Changing a two-helix minibinder against a PemK/MazF family toxin

This site asks a small protein to cover exposed aliphatic, aromatic and proline side chains while also accommodating the polar and charged groups around them. The target is a type II toxin-antitoxin system toxin of the PemK/MazF family from Microbacterium, and the binder has 64 residues. All structures and effects on binding here are a model's predictions, with no measurements behind them.

Target: MTVPIRLGGLYWVPDSAVSLPPRTLKERTLHPKRPFLVISNDEVNTAEEWPIVLGFPLTTSHDFATSFCVKLERGVCPLPEECWVQVPLLQPLAKTKLVEYVGPLAANFVEEVKLKLVTYTDNLS

Starting binder: MSKEEFDEALERLKEQQQRAIDKYDEWLESGEKSEEVLRELKEEFRKFLKMVAEAEAEFRRSNS

Modelled complex:
């Protein structure tokens, strides 16, 4: 049985499957997997013919948290530390890379992430 | 959309996303201060989003 994929779900993915800026890769550690937040809609998440999700990698390093990231305080999600959703790193990821379901991100934070994404793209002039 | 057509579209999506990521890295190198690099970064990101939207629209047409 494959892992159910849903909008707002957090998943463990192989660290090697995630595209990261070279500067942030300098802080890549011994961790072989990384949390990833799915933001693609459930119509495509559940469609067998569509083999990818759209989403964001998370980081626990405050050194890589920028004004375009969304902070998730300790206890907000089912992760052991505070972390940041890296909105500028929105990327496609093969559904097969979603190794393990971590849990849902609360709807208010999903909406905050969506708003940050809109704000990030609305500054084009 | 055939599997081969989708694989090609995914590769193009990843290439555009990598361009946006490279610009984001450049902006980080500027200490998050270069307005020129920020503008270029957002343009590459917008191109990526447009490509995603086009791919999703094609998928929906193929499955109607």
């Amino acid at each position: 049985m494959t892992v159910p994929i849903r909008l707002g779900g957090l998943y463990w993915v192989p660290d090697s499957a995630v595209s990261l800026p070279p500067r942030t890769l300098k802080e890549r550690t011994l961790h072989p997997k990384r949390p990833f937040l799915v933001i693609s809609n459930d119509e495509v998440n559940t469609a067998e013919e569509w083999p990818i999700v759209l989403g964001f990698p998370l980081t626990t390093s405050h050194d890589f948290a920028t004004s375009f990231c969304v902070k998730l305080e300790r206890g907000v999600c089912p992760l052991p530390e505070e972390c940041w959703v890296q909105v500028p790193l929105l990327q496609p990821l093969a559904k097969t890379k979603l190794v393990e379901y971590v849990g849902p991100l609360a709807a208010n934070f999903v909406e905050e992430v969506k708003l940050k994404l809109v704000t990030y793209t609305d500054n084009l002039s | 959309m055939s599997k081969e057509e989708f694989d090609e579209a995914l590769e193009r999506l990843k290439e555009q996303q990598q361009r946006a990521i490279d610009k984001y890295d450049e902006w980080l190198e500027s200490g998050e201060k270069s307005e020129e690099v920020l503008r270029e970064l957002k343009e590459e990101f917008r191109k990526f989003l447009k490509m995603v939207a086009e791919a999703e629209a094609e998928f929906r047409r193929s499955n109607s």

Each variant is built on, and compared with, the best design so far, which I call the reference.

The first variant makes F6→I and L10→F on the binder's first helix and comes out far ahead in the prediction. I6 keeps the target's W50 and P51 but gives up I52. F10 retains the leucine's contacts with target I52 and P92 and extends to L93 and A94. The ring plausibly covers this nonpolar patch better, though the two changes share the credit. This becomes the reference.

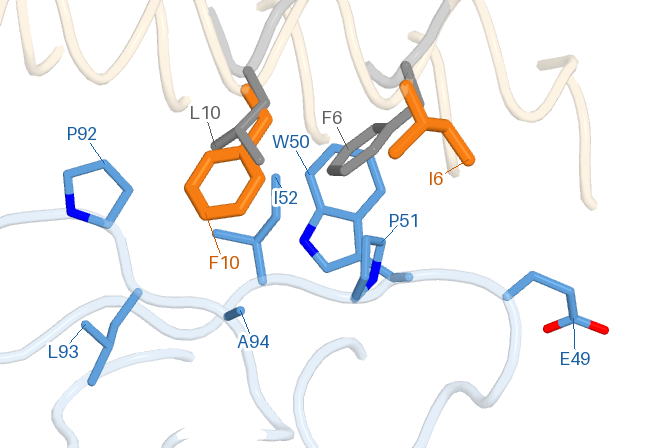
L10→F and F6→I near target W50, I52 and P92, with old side chains gray, new ones orange and target residues blue. Each close-up shows one of several predicted models, with close polar atoms joined by dashes; the description keeps to bonds found in a majority of the models.

K42→P with E56→Q, both on the second helix, is expected to reduce affinity sharply. The lysine lies against target Y120 and forms a salt bridge with D122, whereas proline touches only T121. Q56 keeps target V44 but loses W50. Proline also lacks the backbone NH that a helix needs, making it the likelier culprit.

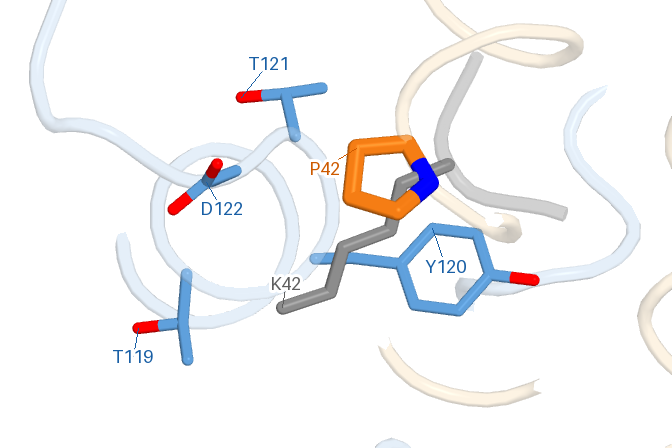
K42→P beside target Y120, T121 and D122.

Next come D25→F and F45→W, which fall behind in the prediction. F25 stays against target P21, P22 and R23 but cannot form the salt bridge to R23. W45 donates a hydrogen bond to the backbone of target P88, yet loses L90 and L117. The indole may be too bulky here, although the lost charge could also contribute.

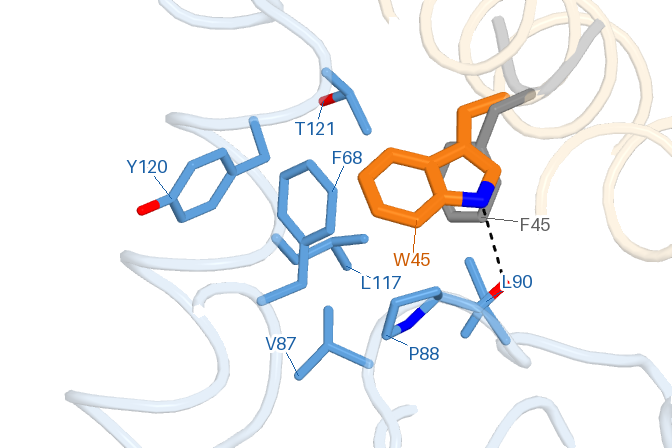
F45→W among target P88, L90, L117 and Y120.

With W27→F and F48→L, the prediction is essentially level. F27 meets target F68 as the tryptophan does. L48 keeps target L90 while letting go of L54, Q91 and P92, and the binder's L49 moves onto L90, perhaps compensating. The reference stays, as it does after any tie.

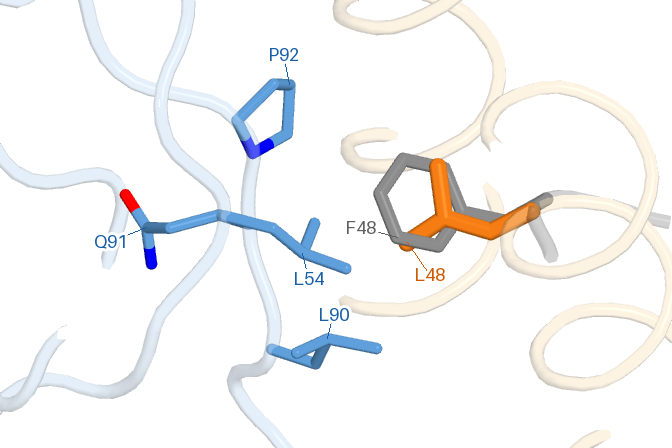
F48→L near target L54, L90, Q91 and P92.

The pair Q17→L and E29→I comes out far behind, and the model cannot place the binder reliably. In the reference, Q17 hydrogen-bonds to the backbone of target L90, and E29 forms a salt bridge with target R23. Neither replacement can make those polar interactions, but their separate costs are unknown.

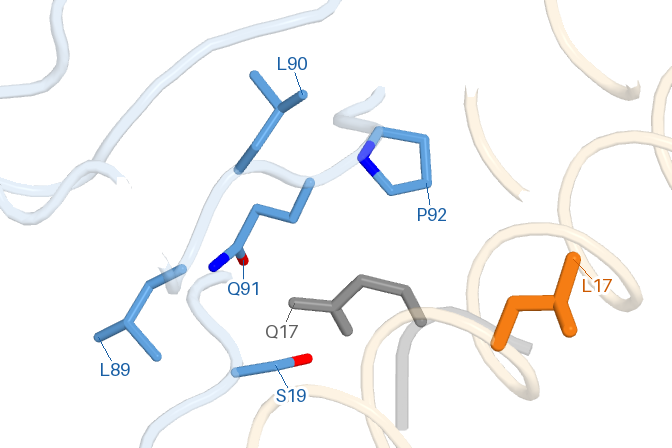
Q17→L, laid onto the reference pose, near target L90, Q91 and P92.

Combining K42→E with F48→Y is expected to reduce affinity greatly, again with no dependable binding mode. Glutamate would put a negative charge near target D122, the lysine's former partner. Tyrosine would add a hydroxyl where F48 nestles among target L54, L90 and P92. Either could be unfavorable.

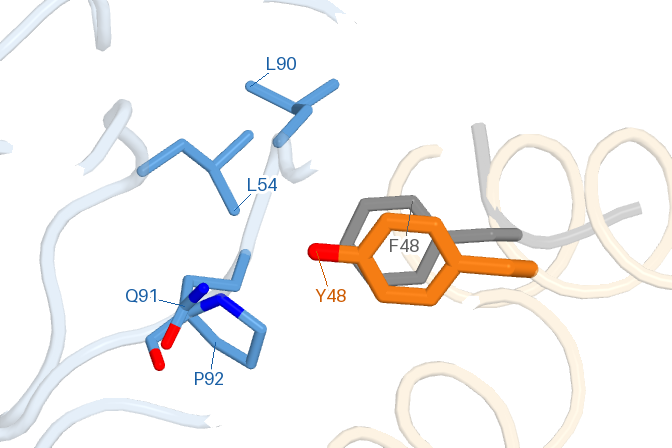
F48→Y beside target L54, L90 and P92.

L41→A together with F45→T is expected to enhance affinity. A41 only grazes target Y120, and T45 keeps Y120 and T121 while releasing P88, L90 and L117. Meanwhile the binder's K42 reaches target F68 and its L49 reaches L90, though Q17 loses its backbone hydrogen bond. Smaller side chains may let the second helix settle more comfortably, which would fit the earlier tryptophan result. Both changes carry forward.

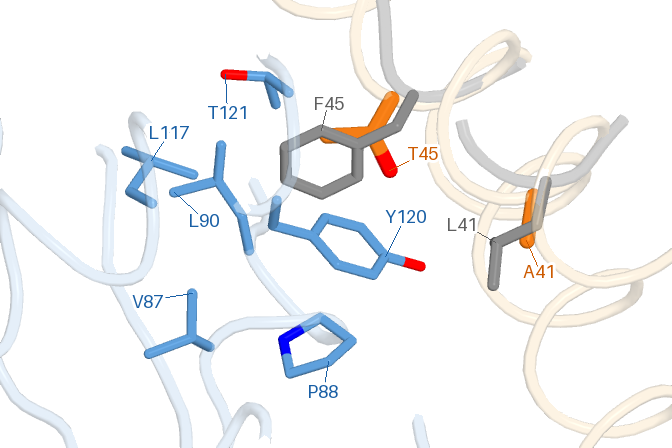
F45→T and L41→A near target L90, Y120 and T121.

On that new reference, Q17→S plus N63→R comes out ahead in the prediction. Serine keeps target Q91 and leaves P92, which the binder's L13 now touches, while its I21 shifts from target S19 and P21 to Q91. R63 gives up the asparagine's hydrogen bond to target E49 and just brushes A47. The contacts offer no clear explanation, though a small polar residue at 17 may ease the fit. This is now the reference.

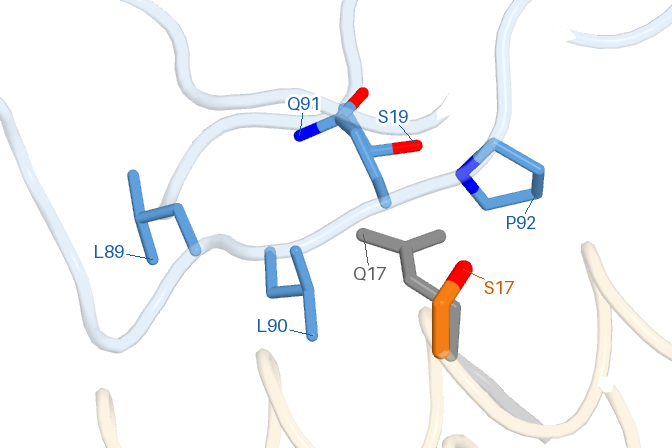
Q17→S near target Q91 and P92.

Changing K14→M and Y24→M leaves expected affinity about where it is. Binder position 14 hardly reaches target P92 either way. M24 loses the tyrosine's hydrogen bond to target T66 and its contact with L89, but keeps F68 and P88 and adds F64 and Y120. New nonpolar contact may offset the losses, which include the salt bridge from binder D25 to target R23.

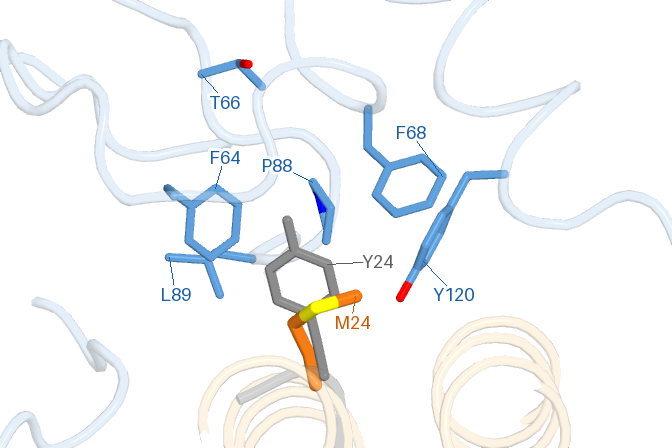
Y24→M among target F64, T66, F68, P88 and Y120.

R46→M with L49→I also makes no real difference to the prediction. The arginine hydrogen-bonds to target N123 and the backbone of D122, while methionine merely skims T121. I49 keeps target L90 and trades T121 for L117. Those hydrogen bonds seem less important than they look.

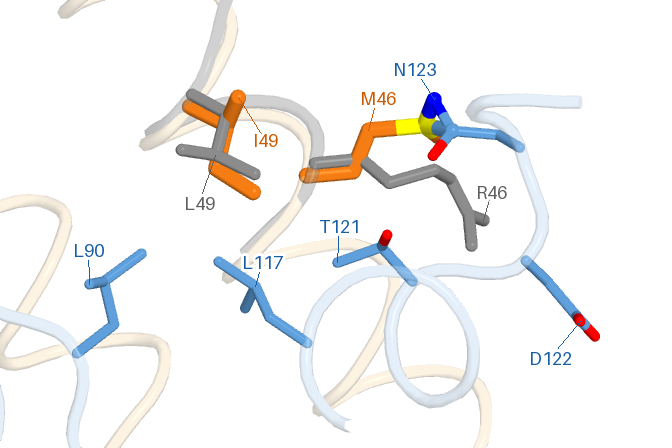
R46→M and L49→I near target L90, L117, T121 and N123.

F48→L returns, this time with R63→F, and comes out even. Leucine again holds only target L90, and the binder's T45 and L49 pick up target L90 and L117 respectively. F63 rests against target E49. A second tie suggests that position 48 does not need a ring.

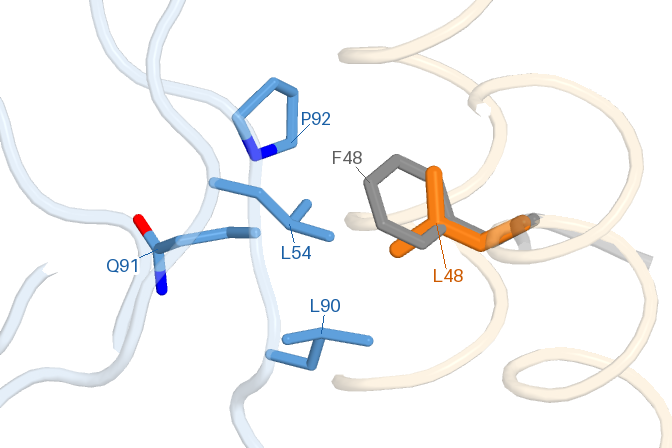
F48→L near target L54, L90 and P92.

For R46→L and A55→G, the predicted result is far behind, with no trustworthy placement of the binder. Leucine cannot make the arginine's hydrogen bonds, but neither can the tolerated methionine. Suspicion therefore leans toward glycine, which removes the methyl group lying against target W50 and tends to destabilize helices. This variant does not isolate it, however.

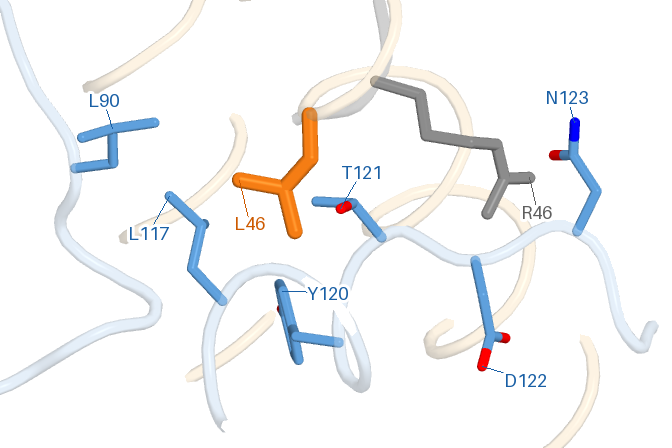
R46→L, laid onto the reference pose, near target T121, D122 and N123.

F10→Y and R63→S are expected to leave affinity largely unchanged. Tyrosine preserves the ring's contacts with target I52, P92, L93 and A94 and adds a hydrogen bond to the A94 backbone, perhaps only replacing one made by water. S63 has no consistent partner, and the arginine it replaces has little contact to lose.

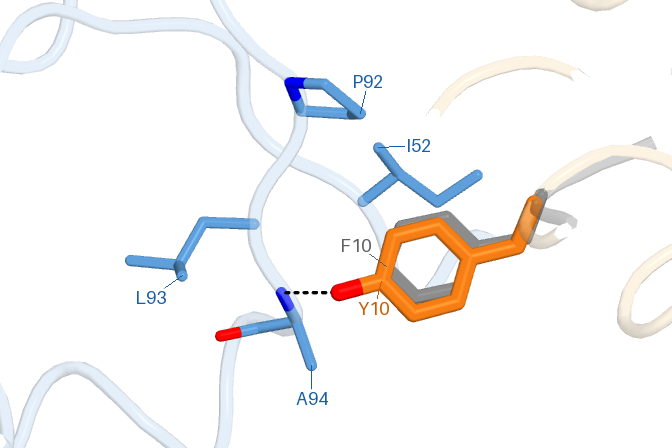
F10→Y against target I52, P92, L93 and A94.

The conservative pair Q18→N and D25→E ties with the reference in the prediction. N18 maintains the hydrogen bond to target S19. E25 still touches target P21, but both it and the binder's E29 lose their salt bridges to R23. Such exposed ion pairs may be worth little once the competition from water is considered.

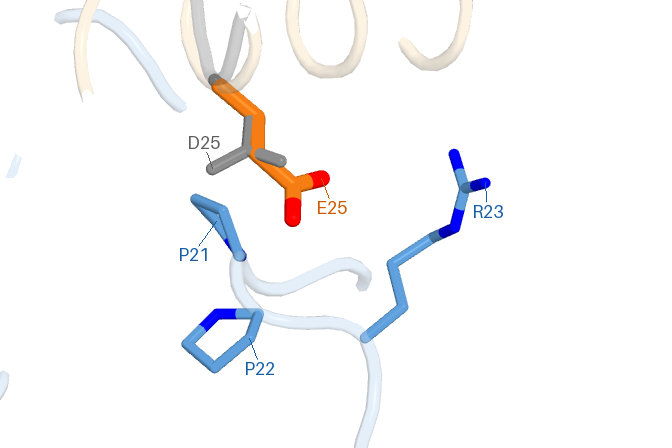
D25→E beside target P21 and R23.

Making D25→I and R60→H likewise has no clear effect on expected affinity. Isoleucine keeps target P21 without the R23 salt bridge, and histidine loses the bridge to target E43, staying only loosely near E43 and V44. In hindsight, this points toward W45 as the problem in the variant that also carries F25.

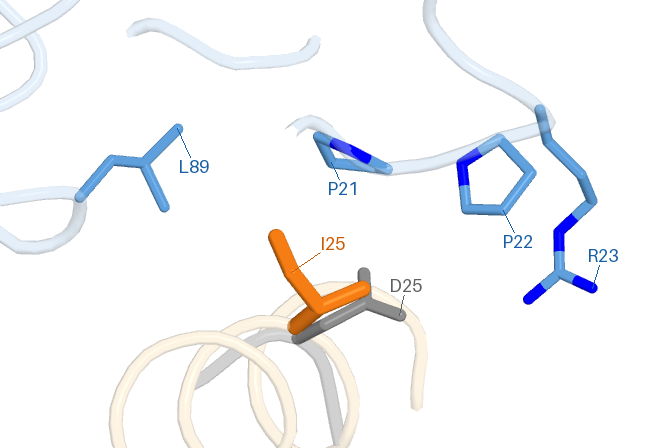
D25→I beside target P21 and R23.

W27→N paired with K42→V is expected to reduce affinity severely, and the model finds no convincing complex. In the reference, both residues touch target F68, and the lysine also lies along Y120. Asparagine removes an aromatic face, and valine is short and less suited to a helix, so the pair probably uncovers this aromatic patch.

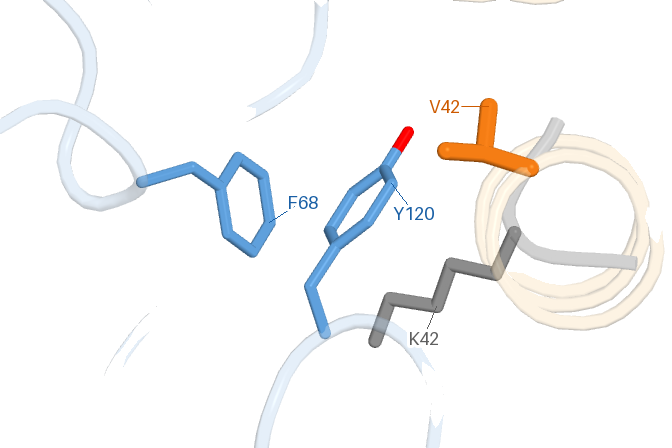
K42→V, laid onto the reference pose, near target F68 and Y120.

The best design overall is the eighth variant, carrying F6→I, L10→F, Q17→S, L41→A, F45→T and N63→R. It comes out far ahead of the starting binder in the prediction, with a confidently modelled interface.

Final binder: MSKEEIDEAFERLKEQSQRAIDKYDEWLESGEKSEEVLREAKEETRKFLKMVAEAEAEFRRSRS

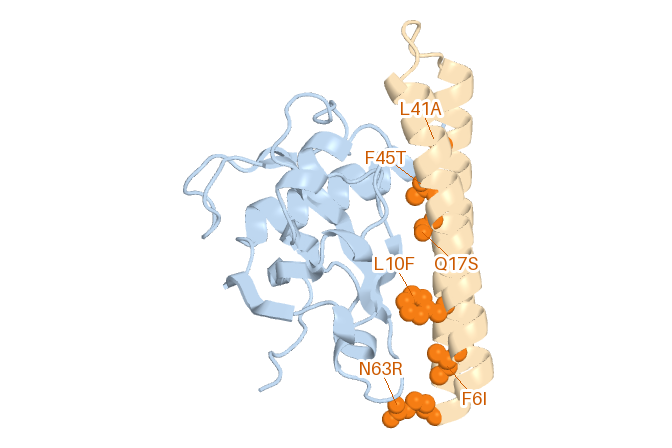
The final complex, with the target pale blue, the binder pale orange and side chains that differ from the start as orange spheres.

Since every variant changes two positions, preferences at single positions remain inferences. The predictions favor broad nonpolar coverage: phenylalanine or tyrosine at binder position 10 over target I52 and P92 through A94, phenylalanine or leucine at 48 with an aliphatic residue at 49 against target L90, and I6, A55 and F59 around target W50. Near target F68 and Y120, they favor an aromatic at 27, tyrosine or methionine at 24, and lysine at 42. Every variant replacing that lysine falls far behind, though its D122 salt bridge is absent from the final model.

The predictions also favor small side chains at binder positions 41 and 45 and serine at 17, while 25, 60 and 63 appear permissive. They argue against proline or glycine within the second helix, extra bulk at 45, and making 17 and 29 hydrophobic together. Individual hydrogen bonds and exposed salt bridges seem to matter less to predicted affinity than intact helices that fit the nonpolar surface.